Client: The target is Photosystem reaction center subunit H: MPSIYAKGLTGKKVVATDGTEVGKLESVIADMRTGELINILIKPDISFDTSGLDMEGDFIRIPFVAVKAAKDVVTIDMNKLRYDTRDLASIEV

The starting minibinder is: SIARFYYIAVRVVDGETYVLLYHIDDDDGDIVHILVYRLDDEGQLTFVEPYVARRDEAPFPVN

The predicted pose of the binder on its target:
Amino acid sequence: MPSIYAKGLTGKKVVATDGTEVGKLESVIADMRTGELINILIKPDISFDTSGLDMEGDFIRIPFVAVKAAKDVVTIDMNKLRYDTRDLASIEV
Amino acid sequence: SIARFYYIAVRVVDGETYVLLYHIDDDDGDIVHILVYRLDDEGQLTFVEPYVARRDEAPFPVN
């Protein structure tokens, strides 16, 4: 079986499941003991609207549960990144 | 312990694709923490193992 080497996930294009281009993969946050994948950090494209998203500096911080696939591009489900307003409306203080 | 992994390698061994995440130890720059995952055809990662290596012995990526 041939060995194939390719550039890893760093710098891979990140797209939403609806095809919207989000940006490029910057880094991964994980637990060094268990290997739990916690977040990815994305450098947003200049044109991408980051309003209401969780940011770490200039990078979008995405919970790894939102990642659908890591193939030629990284695909994320944007619905897991924004608050569901129905949930907020059900909480009275 | 939670860490940020900036360096990512892909290796193919016997037709299986592995993703390696690298973190240089915060206190000892000669130590590398590596997380190994298997990447399946559907683009899903499954954790295989952690290990620690010396920087000069670690399996760093080509290109």

All structures, and every verdict on whether binding improves, worsens or holds, are computed rather than measured.

The first candidate changes binder isoleucine 2 to lysine and glutamate 42 to methionine. What happens?

Consultant: Ile2 rests against target Asp31 and Ile38, while loop residue Glu42 grazes target Ala69 and Lys71. The pair is predicted to be neutral, so the starting design remains the baseline. Lys2 keeps the Ile38 contact, probably through its hydrocarbon stem, and Met42 stays peripheral.

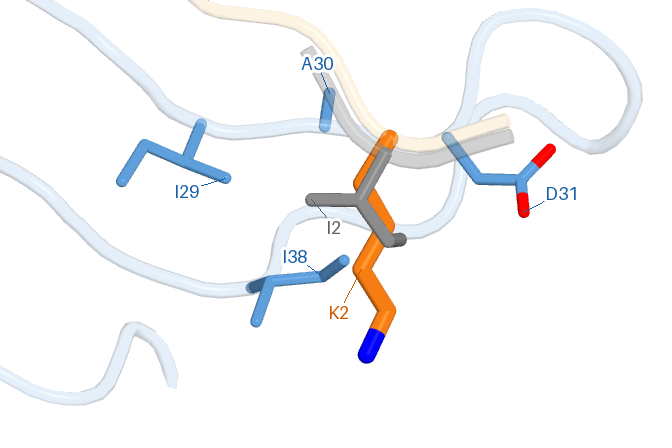
Isoleucine 2 to lysine beside target Asp31 and Ile38, with the old side chain gray, the new one orange and target residues blue. Dashes in these pictures mark polar contacts in a single prediction; the discussion ignores those that don't recur across predictions.

Client: What about glutamate 42 to arginine with phenylalanine 47 to leucine?

Consultant: Glu42 is marginal; Phe47, on strand 4, covers target Thr34 and Gly35. Predicted affinity is about the same, and neither mutation is kept. Leu47 retains only Gly35, and binder His23 leaves target Met32, suggesting some slack in this packing.

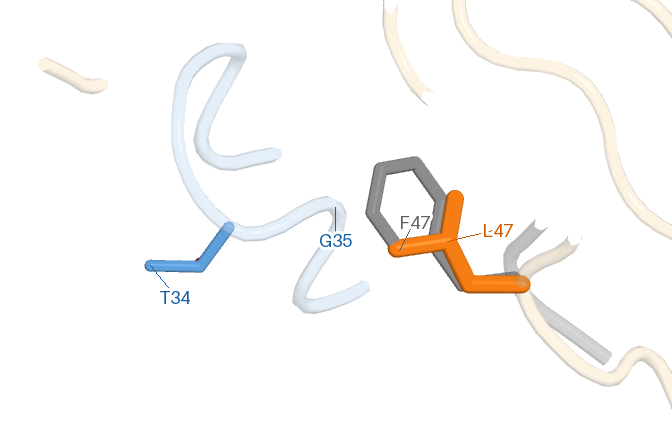
Phenylalanine 47 to leucine near target Thr34 and Gly35.

Client: And tyrosine 6 to asparagine with alanine 53 to leucine?

Consultant: Tyr6, on strand 1, hydrogen-bonds through its backbone to target Thr10; Ala53 has no lasting contact. This is a better predicted binder and becomes the baseline. Asn6 hydrogen-bonds to target Ser27, while Leu53 stays off the interface. A small amide plausibly suits that polar spot, though either mutation could be responsible.

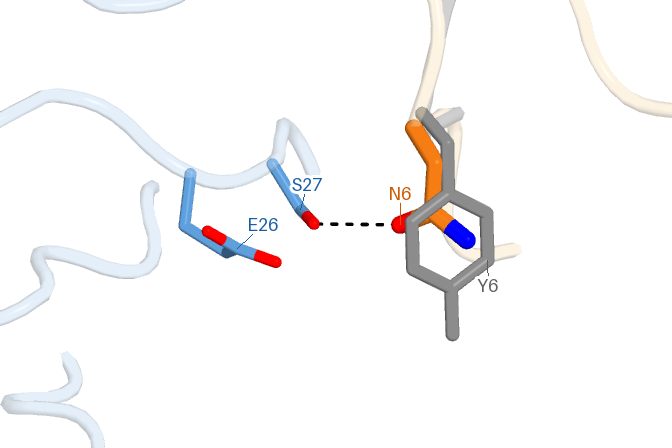
Tyrosine 6 to asparagine beside target Glu26 and Ser27.

Client: How do isoleucine 8 to leucine and tyrosine 37 to methionine fare?

Consultant: Ile8 nestles among target Leu9, Leu25 and Val28. Tyr37, on strand 3, lies against target Gly35 and Leu37 and hydrogen-bonds to the glycine's backbone. The mutations are predicted to destabilize the complex and are dropped. Leu8 only skims target Ala6 and Lys7, and Met37, lacking a hydroxyl, keeps just Leu37. Both losses may matter.

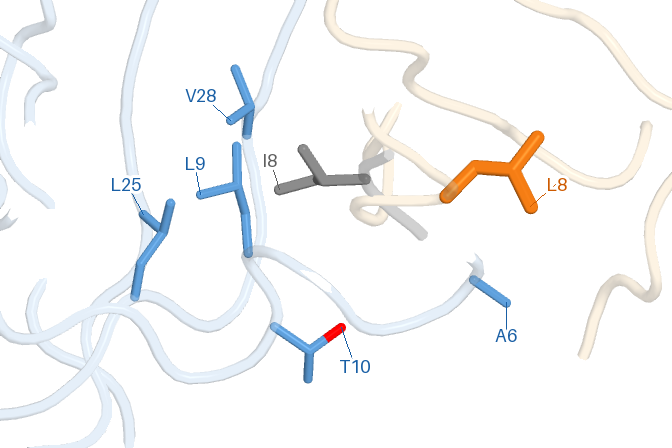
Isoleucine 8 to leucine with target Leu9, Leu25 and Val28.

Client: What of isoleucine 2 to tyrosine with tyrosine 37 to isoleucine?

Consultant: In the baseline, Ile2 touches target Ile38, and Tyr37 holds target Gly35 and Leu37. Predicted affinity decreases sharply, so the baseline stands. Tyr2 reaches target Asp31 and Ile38, but Ile37 loses Gly35. That recurring loss points toward the tyrosine's ring and hydroxyl, without isolating them.

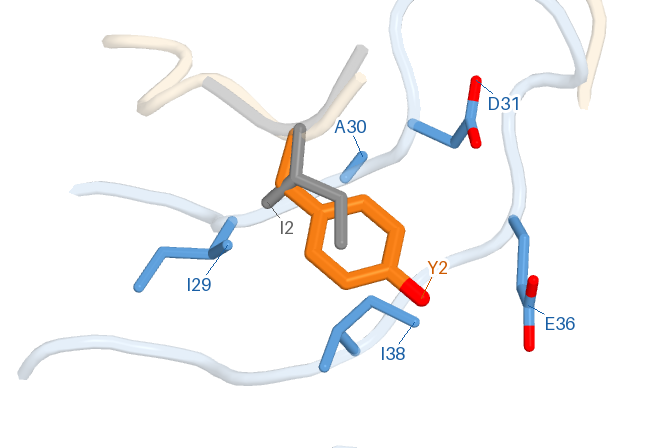
Isoleucine 2 to tyrosine near target Asp31 and Ile38.

Client: Suppose we change arginine 4 to asparagine and phenylalanine 5 to isoleucine?

Consultant: Arg4 forms salt bridges with target Glu26 and Glu56 and a hydrogen bond with Ser27. Phe5 pairs backbones with target Val28 and leans on Ala30 and Met32. This candidate is predicted to bind far more weakly and is discarded. Ile5 preserves those contacts, but Asn4 meets only target Ile29. Losing arginine's charge and reach is the likelier cause.

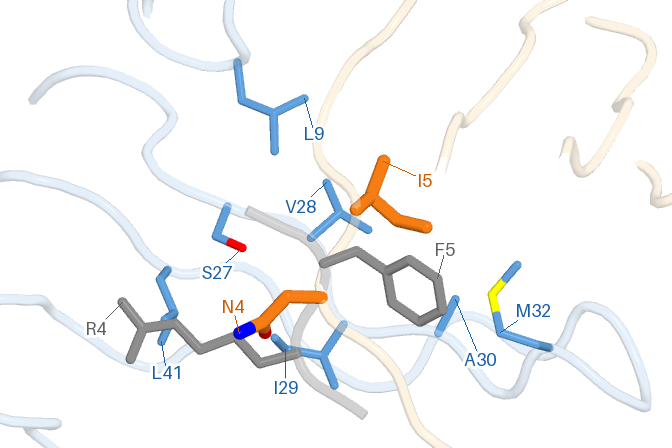
Arginine 4 to asparagine and phenylalanine 5 to isoleucine, with target Ser27, Val28, Ile29 and Met32.

Client: And asparagine 6 to phenylalanine with glutamine 44 to arginine?

Consultant: Asn6 hydrogen-bonds to target Ser27, and Gln44, on strand 4, to the backbone of target Lys68. The combination is predicted to be deleterious and is not adopted. Both bonds disappear: Phe6 merely rests on the serine, and Arg44 hardly reaches the lysine, whose like charge may repel it.

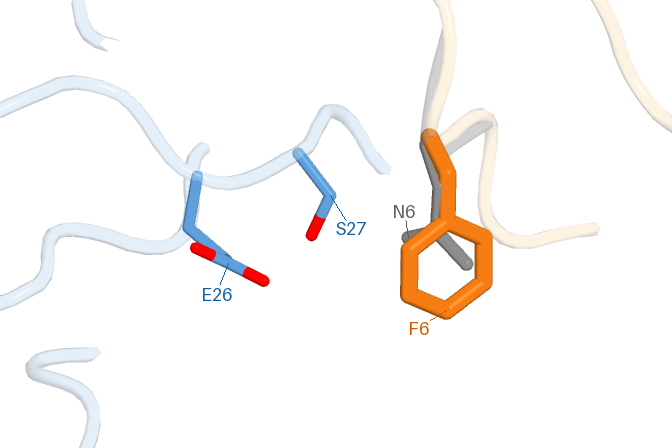
Asparagine 6 to phenylalanine beside target Glu26 and Ser27.

Client: What follows from leucine 39 to glutamate and glutamate 42 to methionine?

Consultant: Leu39, on strand 3, touches target Ala70, with Glu42 on the fringe nearby. Predicted affinity holds steady, as does the baseline. Glu39 lies against target Lys71 instead, and Met42 has no regular partner. Backbone hydrogen bonds are lost and gained elsewhere, perhaps offsetting one another.

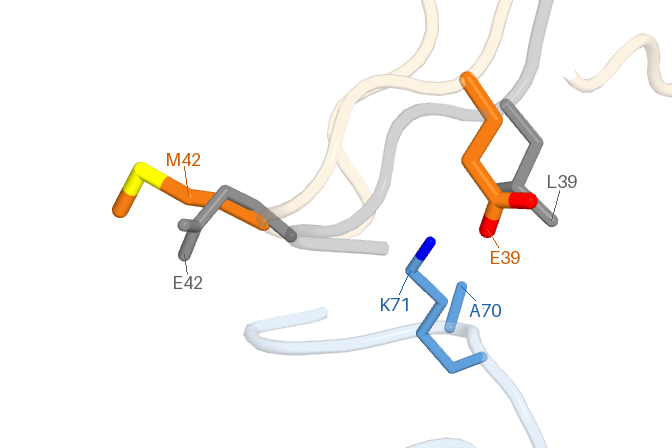
Leucine 39 to glutamate and glutamate 42 to methionine near target Ala70 and Lys71.

Client: How about phenylalanine 5 to leucine with glycine 43 to arginine?

Consultant: Phe5 covers target Ala30 and Met32; Gly43 shares a backbone hydrogen bond with target Ala70. The result is a poorer predicted binder, so it is set aside. Leu5 loses Ala30, Arg43 loses the bond, and the binder shifts position. Glycine may permit a close approach that a large side chain prevents.

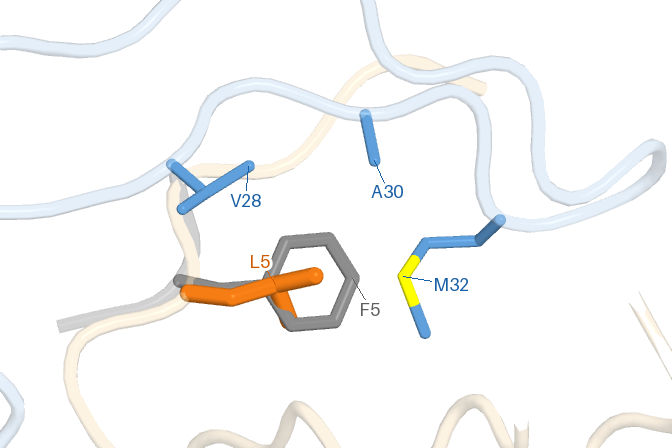
Phenylalanine 5 to leucine with target Val28, Ala30 and Met32.

Client: And isoleucine 2 to leucine with leucine 45 to valine?

Consultant: Ile2 contacts target Ile38, and Leu45, on strand 4, target Leu37. These mutations are predicted to be neutral and are not retained. Leu2 adds target Asp31, while Val45 switches to target Phe64. Both positions seem to accept modest aliphatic swaps.

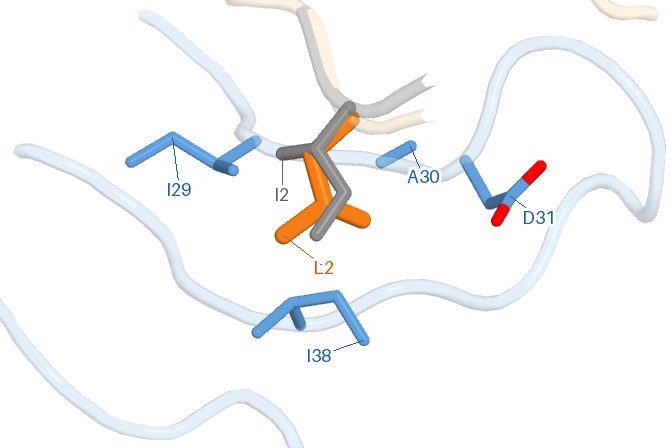
Isoleucine 2 to leucine beside target Asp31 and Ile38.

Client: What do asparagine 6 to arginine and alanine 9 to isoleucine do?

Consultant: Asn6 bonds to target Ser27; Ala9, further along strand 1, makes no consistent contact. Together the mutations are predicted to stabilize the complex, and both join the baseline. Arg6 only brushes target Glu26 and Ser27, Ile9 finds no partner, and binder Arg4 loses its bridge to target Glu56. The contacts do not explain the gain, though attraction toward Glu26 or isoleucine's preference for strands might contribute.

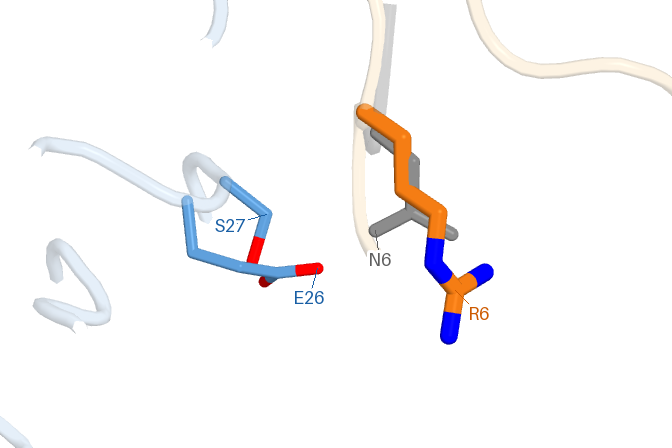
Asparagine 6 to arginine near target Glu26 and Ser27.

Client: Then phenylalanine 5 to methionine with isoleucine 9 to leucine?

Consultant: Phe5 still spans target Ala30 and Met32, and Ile9 is unengaged. Predicted affinity decreases, leaving the baseline unchanged. Met5 keeps its backbone pairing but loses Ala30, while Leu9 gains target Ile4, Tyr5 and Ala6. A flexible chain may replace the flat ring poorly, even with extra contacts nearby.

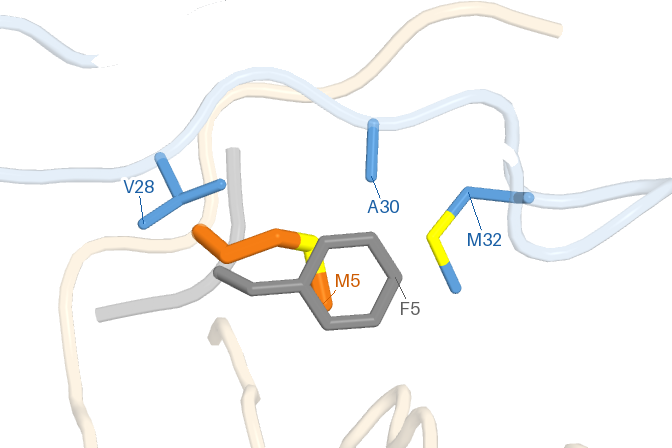
Phenylalanine 5 to methionine with target Val28, Ala30 and Met32.

Client: What about arginine 4 to tryptophan and tyrosine 7 to tryptophan?

Consultant: Arg4 engages target Glu26, Ser27 and Leu41; Tyr7 scarcely meets target Ala6. The candidate is predicted to bind more weakly and is dropped. Trp4 lies against target Ile29, Leu41 and Glu56, and Trp7 remains marginal. Aromatic packing apparently cannot replace the salt bridge and hydrogen bond.

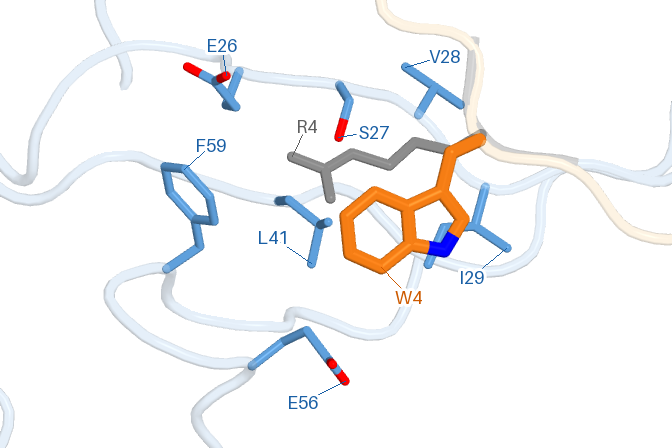
Arginine 4 to tryptophan among target Glu26, Ile29, Leu41 and Glu56.

Client: And alanine 3 to leucine with glutamine 44 to aspartate?

Consultant: Ala3 pairs backbones with target Ala30 and touches Met32; Gln44 bonds to target Lys68. This pair is predicted to be deleterious and is not kept. Leu3 preserves its contacts, but Asp44 disengages, and binder Asp41 and Gly43 lose their backbone bonds to the target. Aspartate is shorter and cannot donate a side-chain hydrogen bond, which may loosen this stretch.

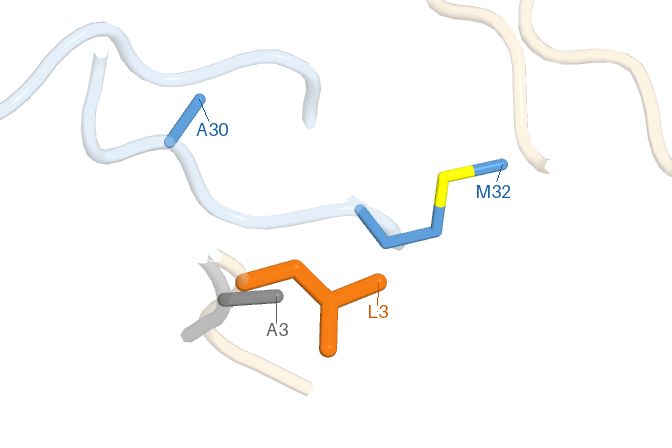
Alanine 3 to leucine beside target Ala30 and Met32.

Client: How do leucine 21 to isoleucine and leucine 45 to phenylalanine compare?

Consultant: Leu21, on strand 2, meets target Val28, and Leu45 meets target Leu37. The mutations give a poorer predicted binder, so the baseline stays. Both contacts persist and Phe45 adds target Phe64 and Ala70, while binder Leu35 leaves target Gly35. Crowding is possible, but the contacts offer no clear explanation.

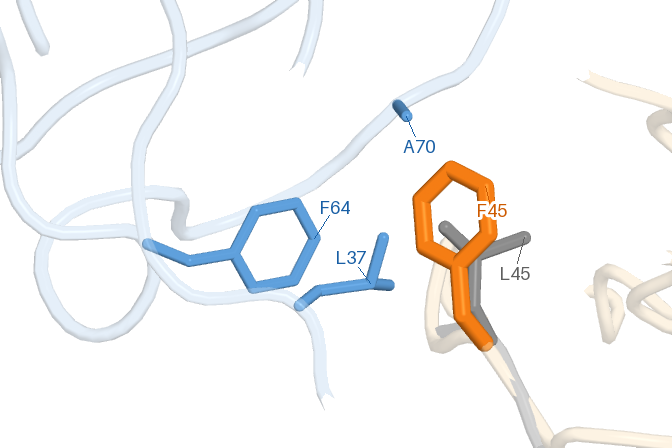
Leucine 45 to phenylalanine with target Leu37, Phe64 and Ala70.

Client: What happens with valine 10 to threonine and aspartate 41 to tyrosine?

Consultant: Val10, on strand 1, has no stable contact; the backbone of loop residue Asp41 bonds to target Lys71. Predicted affinity increases, making this the baseline. Thr10 only grazes target Lys12, and Tyr41 brushes Lys71 without the bond, so the contacts leave this gain unexplained.

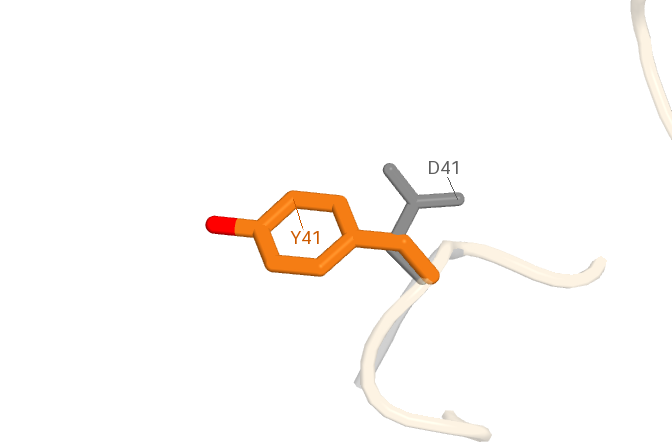
Aspartate 41 to tyrosine, with no target residue near enough to draw.

Client: Which design comes out best overall?

Consultant: That last candidate, which is predicted to bind far more tightly than the start. It carries Arg6, Ile9, Thr10, Tyr41 and Leu53: SIARFRYIITRVVDGETYVLLYHIDDDDGDIVHILVYRLDYEGQLTFVEPYVLRRDEAPFPVN

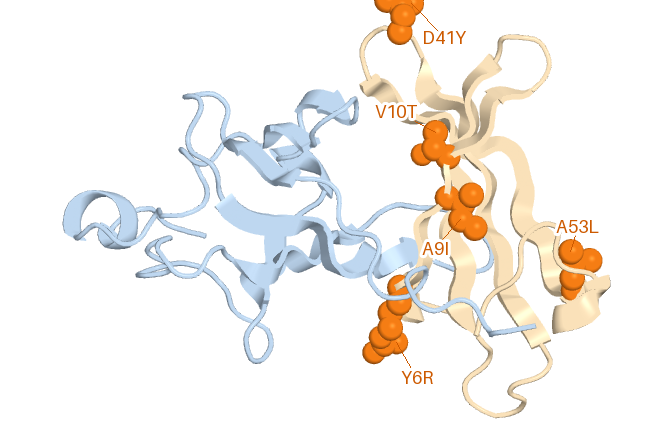
The final complex, with the target pale blue, the binder pale orange and side chains that differ from the start as orange spheres.

Client: So what does this target want from a binder?

Consultant: The predictions favor backbone pairing from binder positions 1, 3 and 5 to target Met32, Ala30 and Val28. They favor a long, positive Arg4 for target Glu26 and Ser27, an aromatic Phe5 over target Ala30 and Met32, and a branched Ile8 against target Leu25. Elsewhere, they favor Tyr37, Gly43 and Gln44 hydrogen-bonding to the target backbone at Gly35, Ala70 and Lys68, with a modest aliphatic residue at binder position 45.

Binder positions 2 and 42 appear tolerant, and position 6 seems to prefer asparagine or arginine to an aromatic. Avoid removing Arg4's charge, replacing the rings at 5 and 37, enlarging 43 or 45, or putting a charge at 44. Because every mutation comes paired with another, these preferences remain inferences.